Reshaping a nanobody against a DUF3199 family protein

The starting design is a nanobody that meets its target, a DUF3199 family protein from Eubacteriales, with all three CDR loops. All structures and binding effects here are computed, and none has been measured.

Target sequence: MADRPWVTPEEVKEYSEIPAVQQRSDARLTVDIARAEQYVITYTHNSFKEGDLPQAVKTAVLILAEAYGHNSAIAAREVKSETFDDYSYTAETSQISIEALDLAALLDDYVKAEPRNGVTLRMRKL

Starting nanobody: QVQLVESGGGLVQAGGSLRLSCAASGFTFSLHPMRWYRQAPGKEREWVAAIRPFVNSTYYADSVKGRFTISRDNAKNTVYLQMNSLKPEDTAVYYCNVPIFGGYHSSTKYWGQGTQVTVSA

In silico complex, binder last:
Amino acid sequence: MADRPWVTPEEVKEYSEIPAVQQRSDARLTVDIARAEQYVITYTHNSFKEGDLPQAVKTAVLILAEAYGHNSAIAAREVKSETFDDYSYTAETSQISIEALDLAALLDDYVKAEPRNGVTLRMRKL
Amino acid sequence: QVQLVESGGGLVQAGGSLRLSCAASGFTFSLHPMRWYRQAPGKEREWVAAIRPFVNSTYYADSVKGRFTISRDNAKNTVYLQMNSLKPEDTAVYYCNVPIFGGYHSSTKYWGQGTQVTVSA
């Protein structure tokens, strides 16, 4: 049985090579992890309360939490910049596209069918 | 059991090239980031390069950017380090490393035994 949070801020920092993520506070990473886990639950229709957490699902959470943390750190810098001139250093602060992360390769095997008395949904790759 | 076996080291003159390999087994290779570290005599082990799973984004220490290229082949469970424009300062034992994020709130770092790279002036 795997209770949330499924990963820790330390695991996200150990996983990531991105300096903005490595320097991000545990409190902020906790929010990124919760957001990543909710994405996985929504995508799979599975809360993973039964049995052990699959390795691929844990990897997906790490990848997502890293991307959310990175993107949030960049957005905070752009808002705080308040510069109207070239003092912002934007060259290496590209947003990470969630769509480009190929999460379907990690998660599709764990997608649950809807309950029989619910609406049947078509599953799609992201 | 997790195993990492480095190869491809040797003696090379400055300006030369070497390609290191790290053959991996005992875990699901395609799901894990892979890293290269090096340790020169009398110095601390230092990070050199990393490659993420799936999107294969690559990251490098400043001292090797533009000269070294990390890559992976998931079909062969192997990570590579192409080292070009080698300098005497690159002389070190090179190690590959994998952090395994197994189970609930746990991780373990595994290391190979290393391969010696020697760059002569």

Numbering runs sequentially along each chain, not by an antibody scheme. The nanobody's CDR1 places Arg35 against the target's Glu17, while CDR2 reaches the target's Ile63, Glu66 and Leu106. CDR3 lies along the target's N-terminal stretch and settles Phe101 among the target's helical residues Glu11, Glu14, Tyr15, Lys58 and Leu62. Each variant modifies the current lead, initially this design.

1. Does a variant with tyrosine in place of Phe101 and lysine in place of Tyr104 bind less well? Yes, less well, by prediction. These CDR3 rings pack around the target's Tyr15 and Asp3, respectively. The variant has no reliable pose, and either replacement could be responsible.

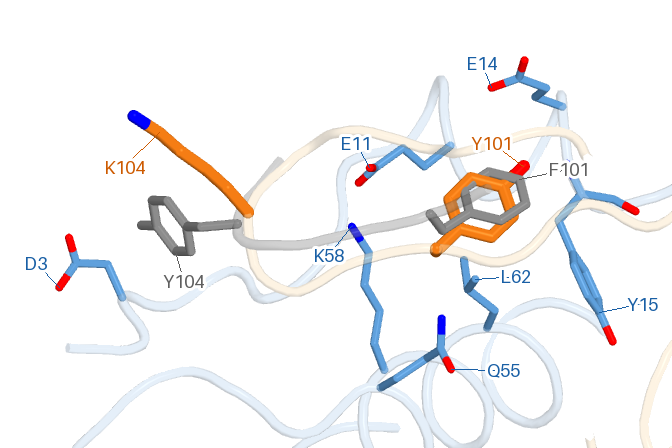
Tyr101 and Lys104 near the target's Tyr15 and Asp3, with old side chains gray, new ones orange and target residues blue. These views use one predicted model apiece and draw its polar contacts as dashes; some don't hold up in repeat predictions, and the text doesn't count them.

2. With serine in place of Arg52, leucine in place of Phe54 and valine in place of Pro99, is the complex more or less stable? More stable, in the model, and this becomes the current lead. In CDR3, Val99 packs against the target's Glu14, which proline only grazed. In CDR2, Leu54 keeps the target's Ile63 but not Leu106. Salt bridges from Arg52 to the target's Glu66 and Lys109 to its Glu14 disappear, so neither seems essential.

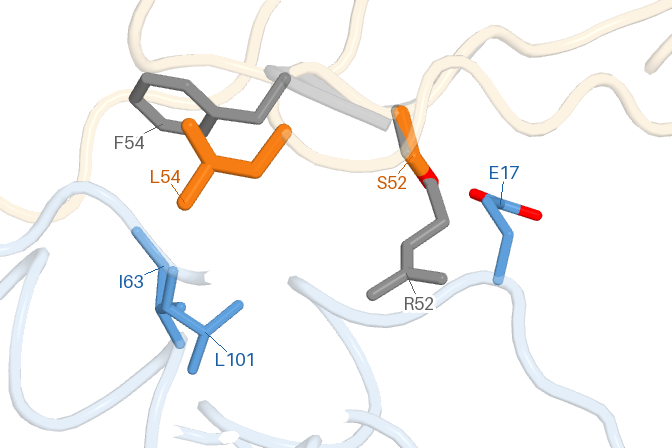
Leu54 and Ser52 with the target's Glu17, Ile63 and Leu101, the old binder overlaid on the new pose.

3. Are phenylalanine in place of Leu54, tryptophan in place of Tyr59 and leucine in place of His105 likely to make the binder stickier? No, it is predicted to be far less sticky. No dependable pose emerges. Leucine cannot use its side chain to hydrogen-bond as histidine can to the target's Pro5 backbone, and the bulkier CDR2 residues may crowd the target's Ile63 and Glu17.

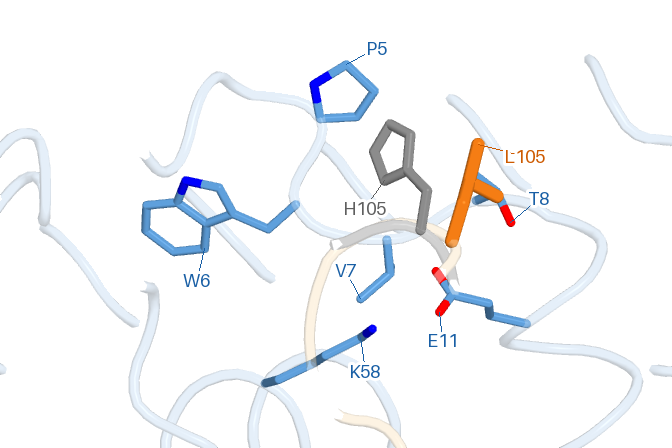
Leucine in place of His105, overlaid on the earlier pose near the target's Pro5, Val7 and Thr8.

4. How does a variant with isoleucine in place of Arg35, tyrosine in place of Gly102 and aspartate in place of Ser106 bind? Far more weakly than the current lead, the prediction says. Its placement is uncertain. Isoleucine cannot reproduce arginine's salt bridge to the target's Glu17 or its hydrogen bonds to the Glu14 and Tyr15 backbone. CDR3 also gains bulk near the target's Gln55 and a negative charge near its Glu11.

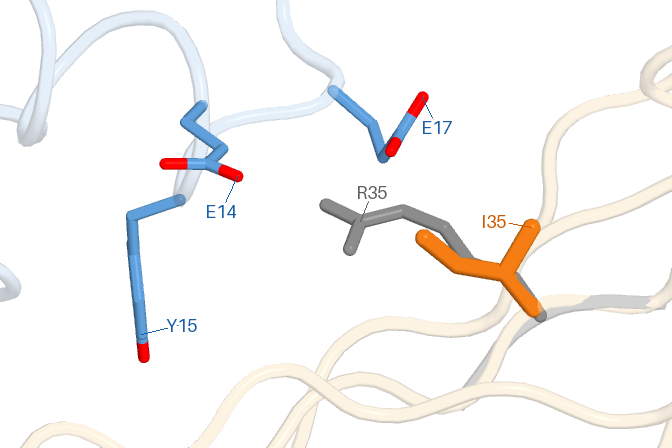
Isoleucine in place of Arg35, overlaid on the earlier pose beside the target's Glu14, Tyr15 and Glu17.

5. Would tyrosine in place of Pro53 and aspartate in place of Gly103 compromise the hold? Yes, a looser hold is predicted. CDR2's Tyr53 gains contacts with the target's Ile63 and Leu101. However, CDR3's Asp103 gives up glycine's backbone bond to the target's Lys58 and approaches its Asp52, where like charges may repel. Neighboring Tyr104 and His105 also lose their bonds to the target's backbone.

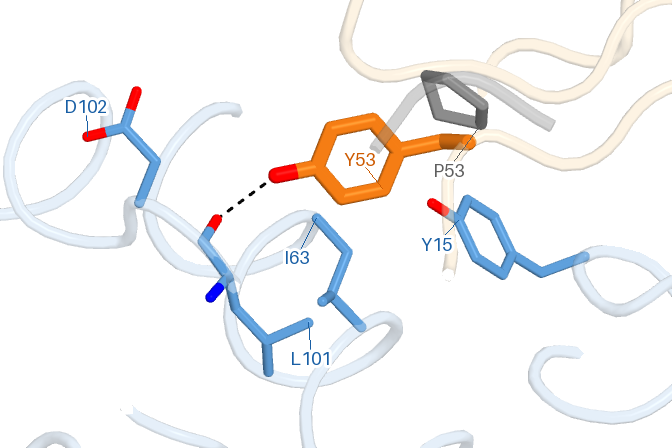
Tyrosine in place of Pro53, with the target's Tyr15, Ile63 and Leu101.

6. Might phenylalanine in place of Leu31, phenylalanine in place of Tyr59 and tyrosine in place of Phe101 give poorer binding? Yes, poorer binding is expected. CDR1's Phe31 adds contacts with the target's Tyr15 and Ile63, Phe59 still rests on its Glu17, and Tyr101 keeps its packing while adding hydrogen bonds. Tyr104 loses its bond to the target's Asp3, but the contacts do not clearly explain the decline.

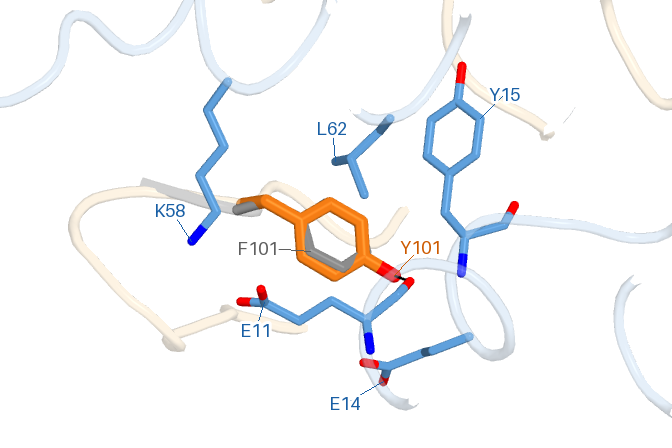
Tyrosine in place of Phe101 among the target's Glu11, Glu14, Tyr15, Lys58 and Leu62.

7. Does a variant with methionine in place of Phe101 and glutamine in place of Ser106 bind less well? Yes, far less well in the model. Gln106 keeps the backbone bond to the target's Glu11 and adds one to Lys58. Met101 occupies the ring's site but loses the target's Glu14, suggesting that a flexible chain fills this space less well than a flat ring.

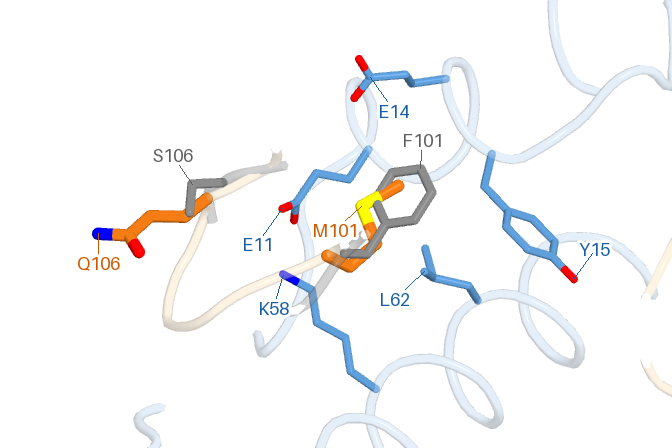
Met101 and Gln106 with the target's Glu11, Glu14, Tyr15 and Lys58.

8. With alanine in place of Pro33 and threonine in place of Ser106, is the complex more or less stable? It is computed to be more stable, and becomes the current lead. CDR1's Ala33 and CDR3's Thr106 only graze the target's Tyr15 and Glu11, where their predecessors made firmer contact. The gain may come from resettling: the binder's Leu31 moves from the target's Leu106 to its Gln55 and Thr59, and Pro53 also meets Thr59.

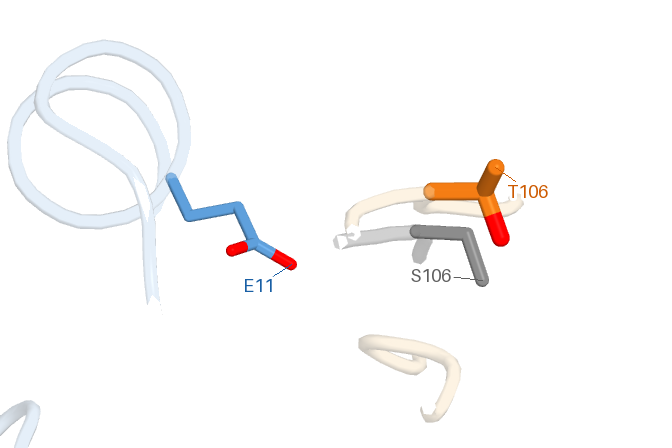
Threonine in place of Ser106 beside the target's Glu11.

9. Are lysine in place of Arg35, isoleucine in place of Leu54 and aspartate in place of Ser107 likely to make the binder stickier? No, much weaker binding is predicted. The pose cannot be trusted. Lysine keeps the charge but lacks arginine's broad hydrogen-bonding head, isoleucine reshapes the contact with the target's Ala105 and Leu106, and CDR3's aspartate could repel the target's Glu14, formerly serine's partner.

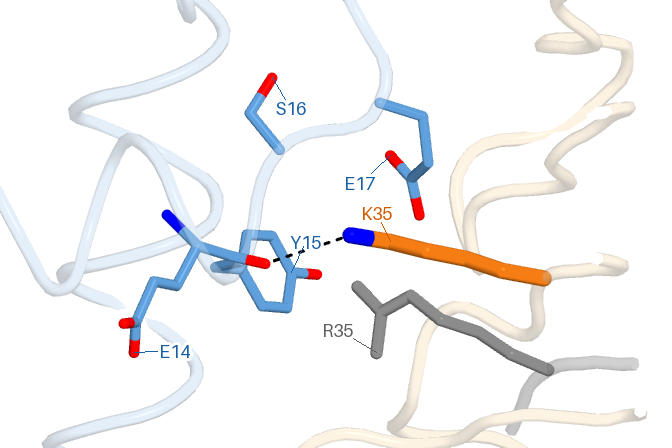
Lysine in place of Arg35, with the target's Glu14, Tyr15 and Glu17.

10. How does a variant with leucine in place of Pro53 and arginine in place of Lys109 bind? Much more weakly than the current lead, by prediction. CDR3's Arg109 forms a salt bridge with the target's Glu14, but Leu53 trades the target's Tyr15 and Thr59 for Ile63, and Leu54 leaves the target's Leu106. Proline's compact, rigid ring may be what seats CDR2.

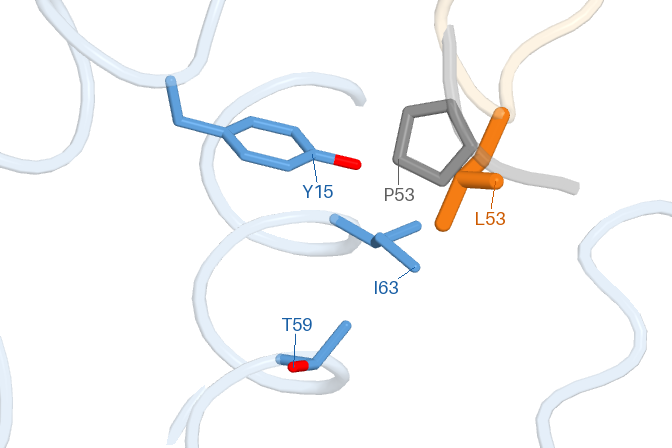
Leucine in place of Pro53 near the target's Tyr15, Thr59 and Ile63, the old binder overlaid on the new pose.

11. Would asparagine in place of His32 and serine in place of Thr106 compromise the hold? Unlikely; the modelled hold stays about the same, and the current lead stands. Ser106 makes backbone bonds to the target's Glu11 and Lys58, while CDR1's Asn32 loosens from its Gln55 and the binder's Leu31 and Pro53 lose contacts with Thr59. Gains and losses seem to cancel.

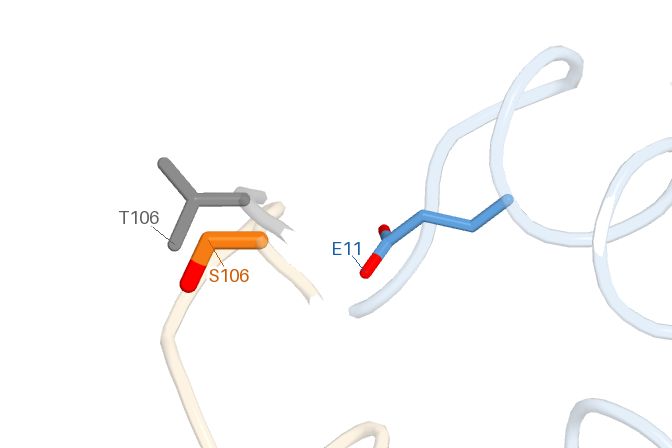
Serine in place of Thr106 beside the target's Glu11.

12. Might glycine in place of Val55 and serine in place of Gly103 give poorer binding? No, better binding is expected, and this becomes the current lead. Neither new residue touches the target steadily, so the benefit is probably indirect. In CDR2, Leu54 takes over valine's packing on the target's Asp102. In CDR3, Phe101's backbone bonds to the target's Gln55, and His105 to its Glu11.

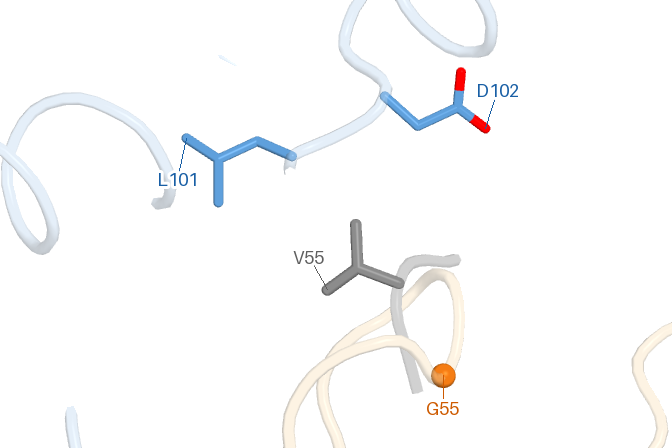
Glycine in place of Val55 near the target's Leu101 and Asp102.

13. Does a variant with phenylalanine in place of Asn56 and glycine in place of Phe101 bind less well? Yes, it is predicted to bind far less well. The pose changes, and neither position keeps a steady contact. CDR2 loses asparagine's hydrogen bonds to the backbone of the target's Ala100 and Leu101, and CDR3 loses the ring that packed on its Tyr15 and Leu62.

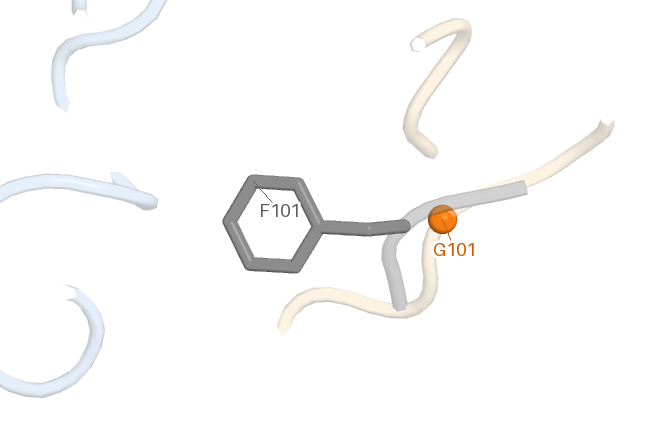
Glycine in place of Phe101, the old binder overlaid on the new pose, with no target residue close enough to draw.

14. With tyrosine in place of Ser52 and aspartate in place of Tyr104, is the complex more or less stable? About equally stable in the model, so neither is kept. Tyr52 packs on the target's Tyr15 and hydrogen-bonds to its Glu17 backbone and Glu66. Asp104 touches nothing steadily, and bonds from Phe101 to the target's Gln55 and His105 to its Glu50 vanish, perhaps offsetting the gain.

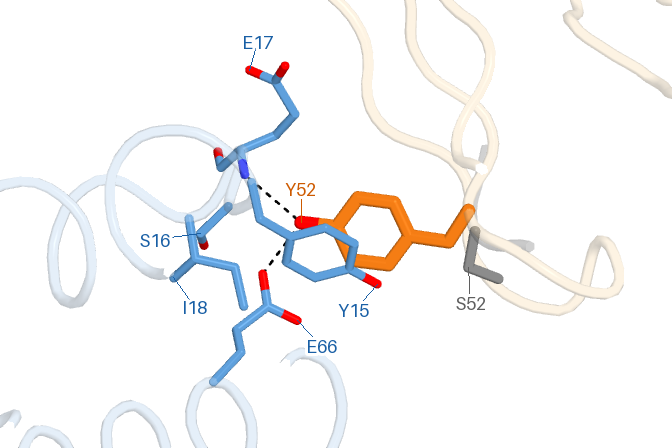
Tyrosine in place of Ser52, with the target's Tyr15, Glu17 and Glu66.

15. Are glutamine in place of Tyr104 and lysine in place of Ser107 likely to make the binder stickier? No, predicted binding is about unchanged, and the current lead stays. Gln104 gives up only a glancing contact. Lys107 forms salt bridges with the target's Glu10 and Glu14, but Val99 loses its packing on Glu14. Such charge pairs may barely repay the cost of shedding water.

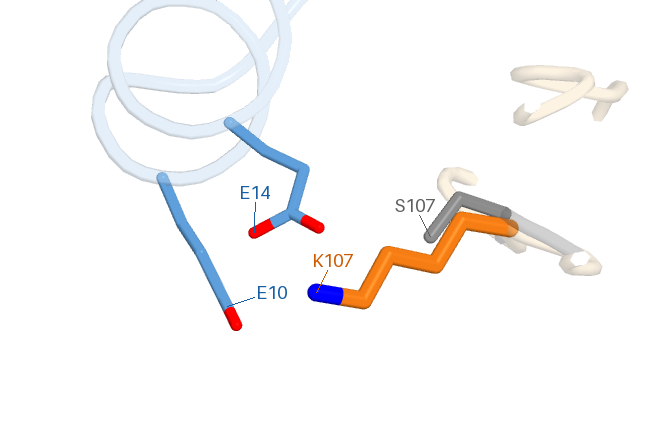
Lysine in place of Ser107 beside the target's Glu10 and Glu14.

16. How does a variant with tyrosine in place of Leu54 and asparagine in place of Phe101 bind? Far more weakly, according to the prediction. No convincing pose is found. Small, polar asparagine probably cannot reproduce the ring's packing on the target's Tyr15 and Leu62, and tyrosine may fit poorly where leucine met its Asp102, Ala105 and Leu106.

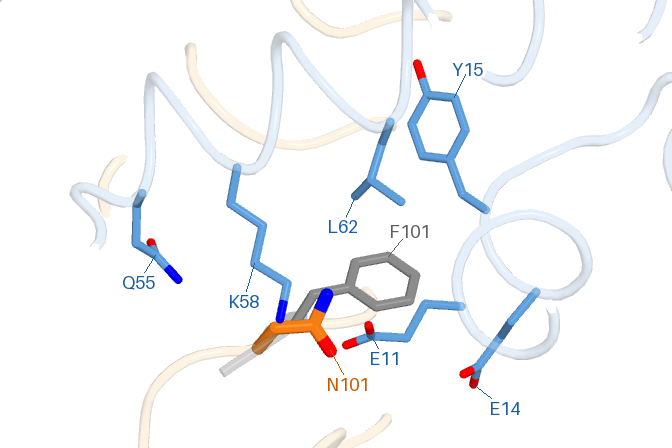
Asparagine in place of Phe101, overlaid on the earlier pose near the target's Glu14, Tyr15 and Leu62.

17. Would asparagine in place of each of Arg35, Tyr59 and Ser107 compromise the hold? Yes, severely, the model suggests. The binder finds no settled position. The replacements remove both the charge pairing with the target's Glu17 and the ring covering its Glu17 and Ile18, and alter the hydrogen-bond partner of its Glu14.

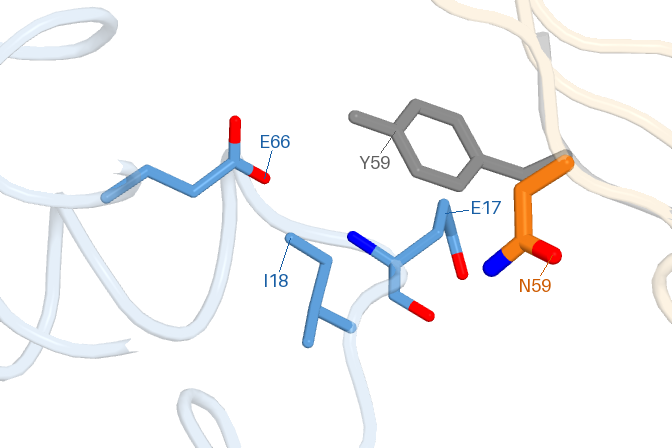
Asparagine in place of Tyr59, overlaid on the earlier pose near the target's Glu17, Ile18 and Glu66.

The best design is variant 12, carrying Ala33, Ser52, Leu54, Gly55, Val99, Ser103 and Thr106. It has a confidently modelled interface and is predicted to bind far better than the start.

Final nanobody: QVQLVESGGGLVQAGGSLRLSCAASGFTFSLHAMRWYRQAPGKEREWVAAISPLGNSTYYADSVKGRFTISRDNAKNTVYLQMNSLKPEDTAVYYCNVVIFGSYHTSTKYWGQGTQVTVSA

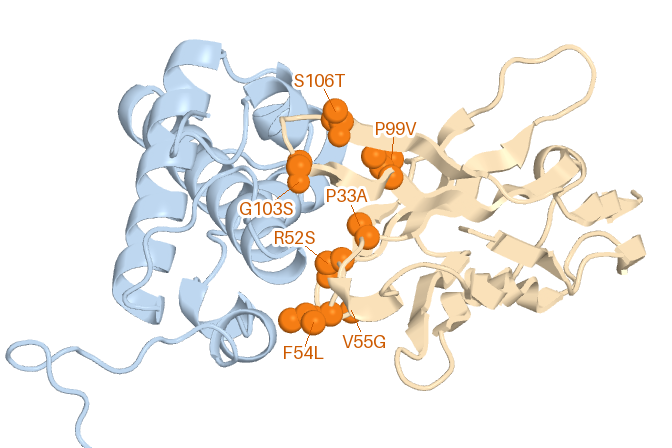
The final complex, target pale blue and binder pale orange, with side chains that differ from the start as orange spheres.

The predictions favor a binder that surrounds the target's Glu14, Tyr15 and Glu17. That means arginine at binder position 35 for charge and hydrogen bonding, phenylalanine at 101 for flat nonpolar packing, and an aromatic ring at 59. Every variant replacing Arg35 or Phe101 fares worse, though each carries other changes too.

Around that core, the predictions favor compact Pro53 against the target's Tyr15, Thr59 and Ile63, and aliphatic Leu54 against its Ala105 and Leu106. The binder's Asn56, His105 and Ser107 supply hydrogen bonds, while Leu31 and Val99 add packing. Binder positions 52 and 104 appear more tolerant in the final design. Avoid bulk at 53, and be wary of aspartate at 103, 106 or 107, near acidic target residues. Extra salt bridges and hydrogen bonds do not reliably help here, and the predicted gains come with modest side chains that seem to let the loops settle.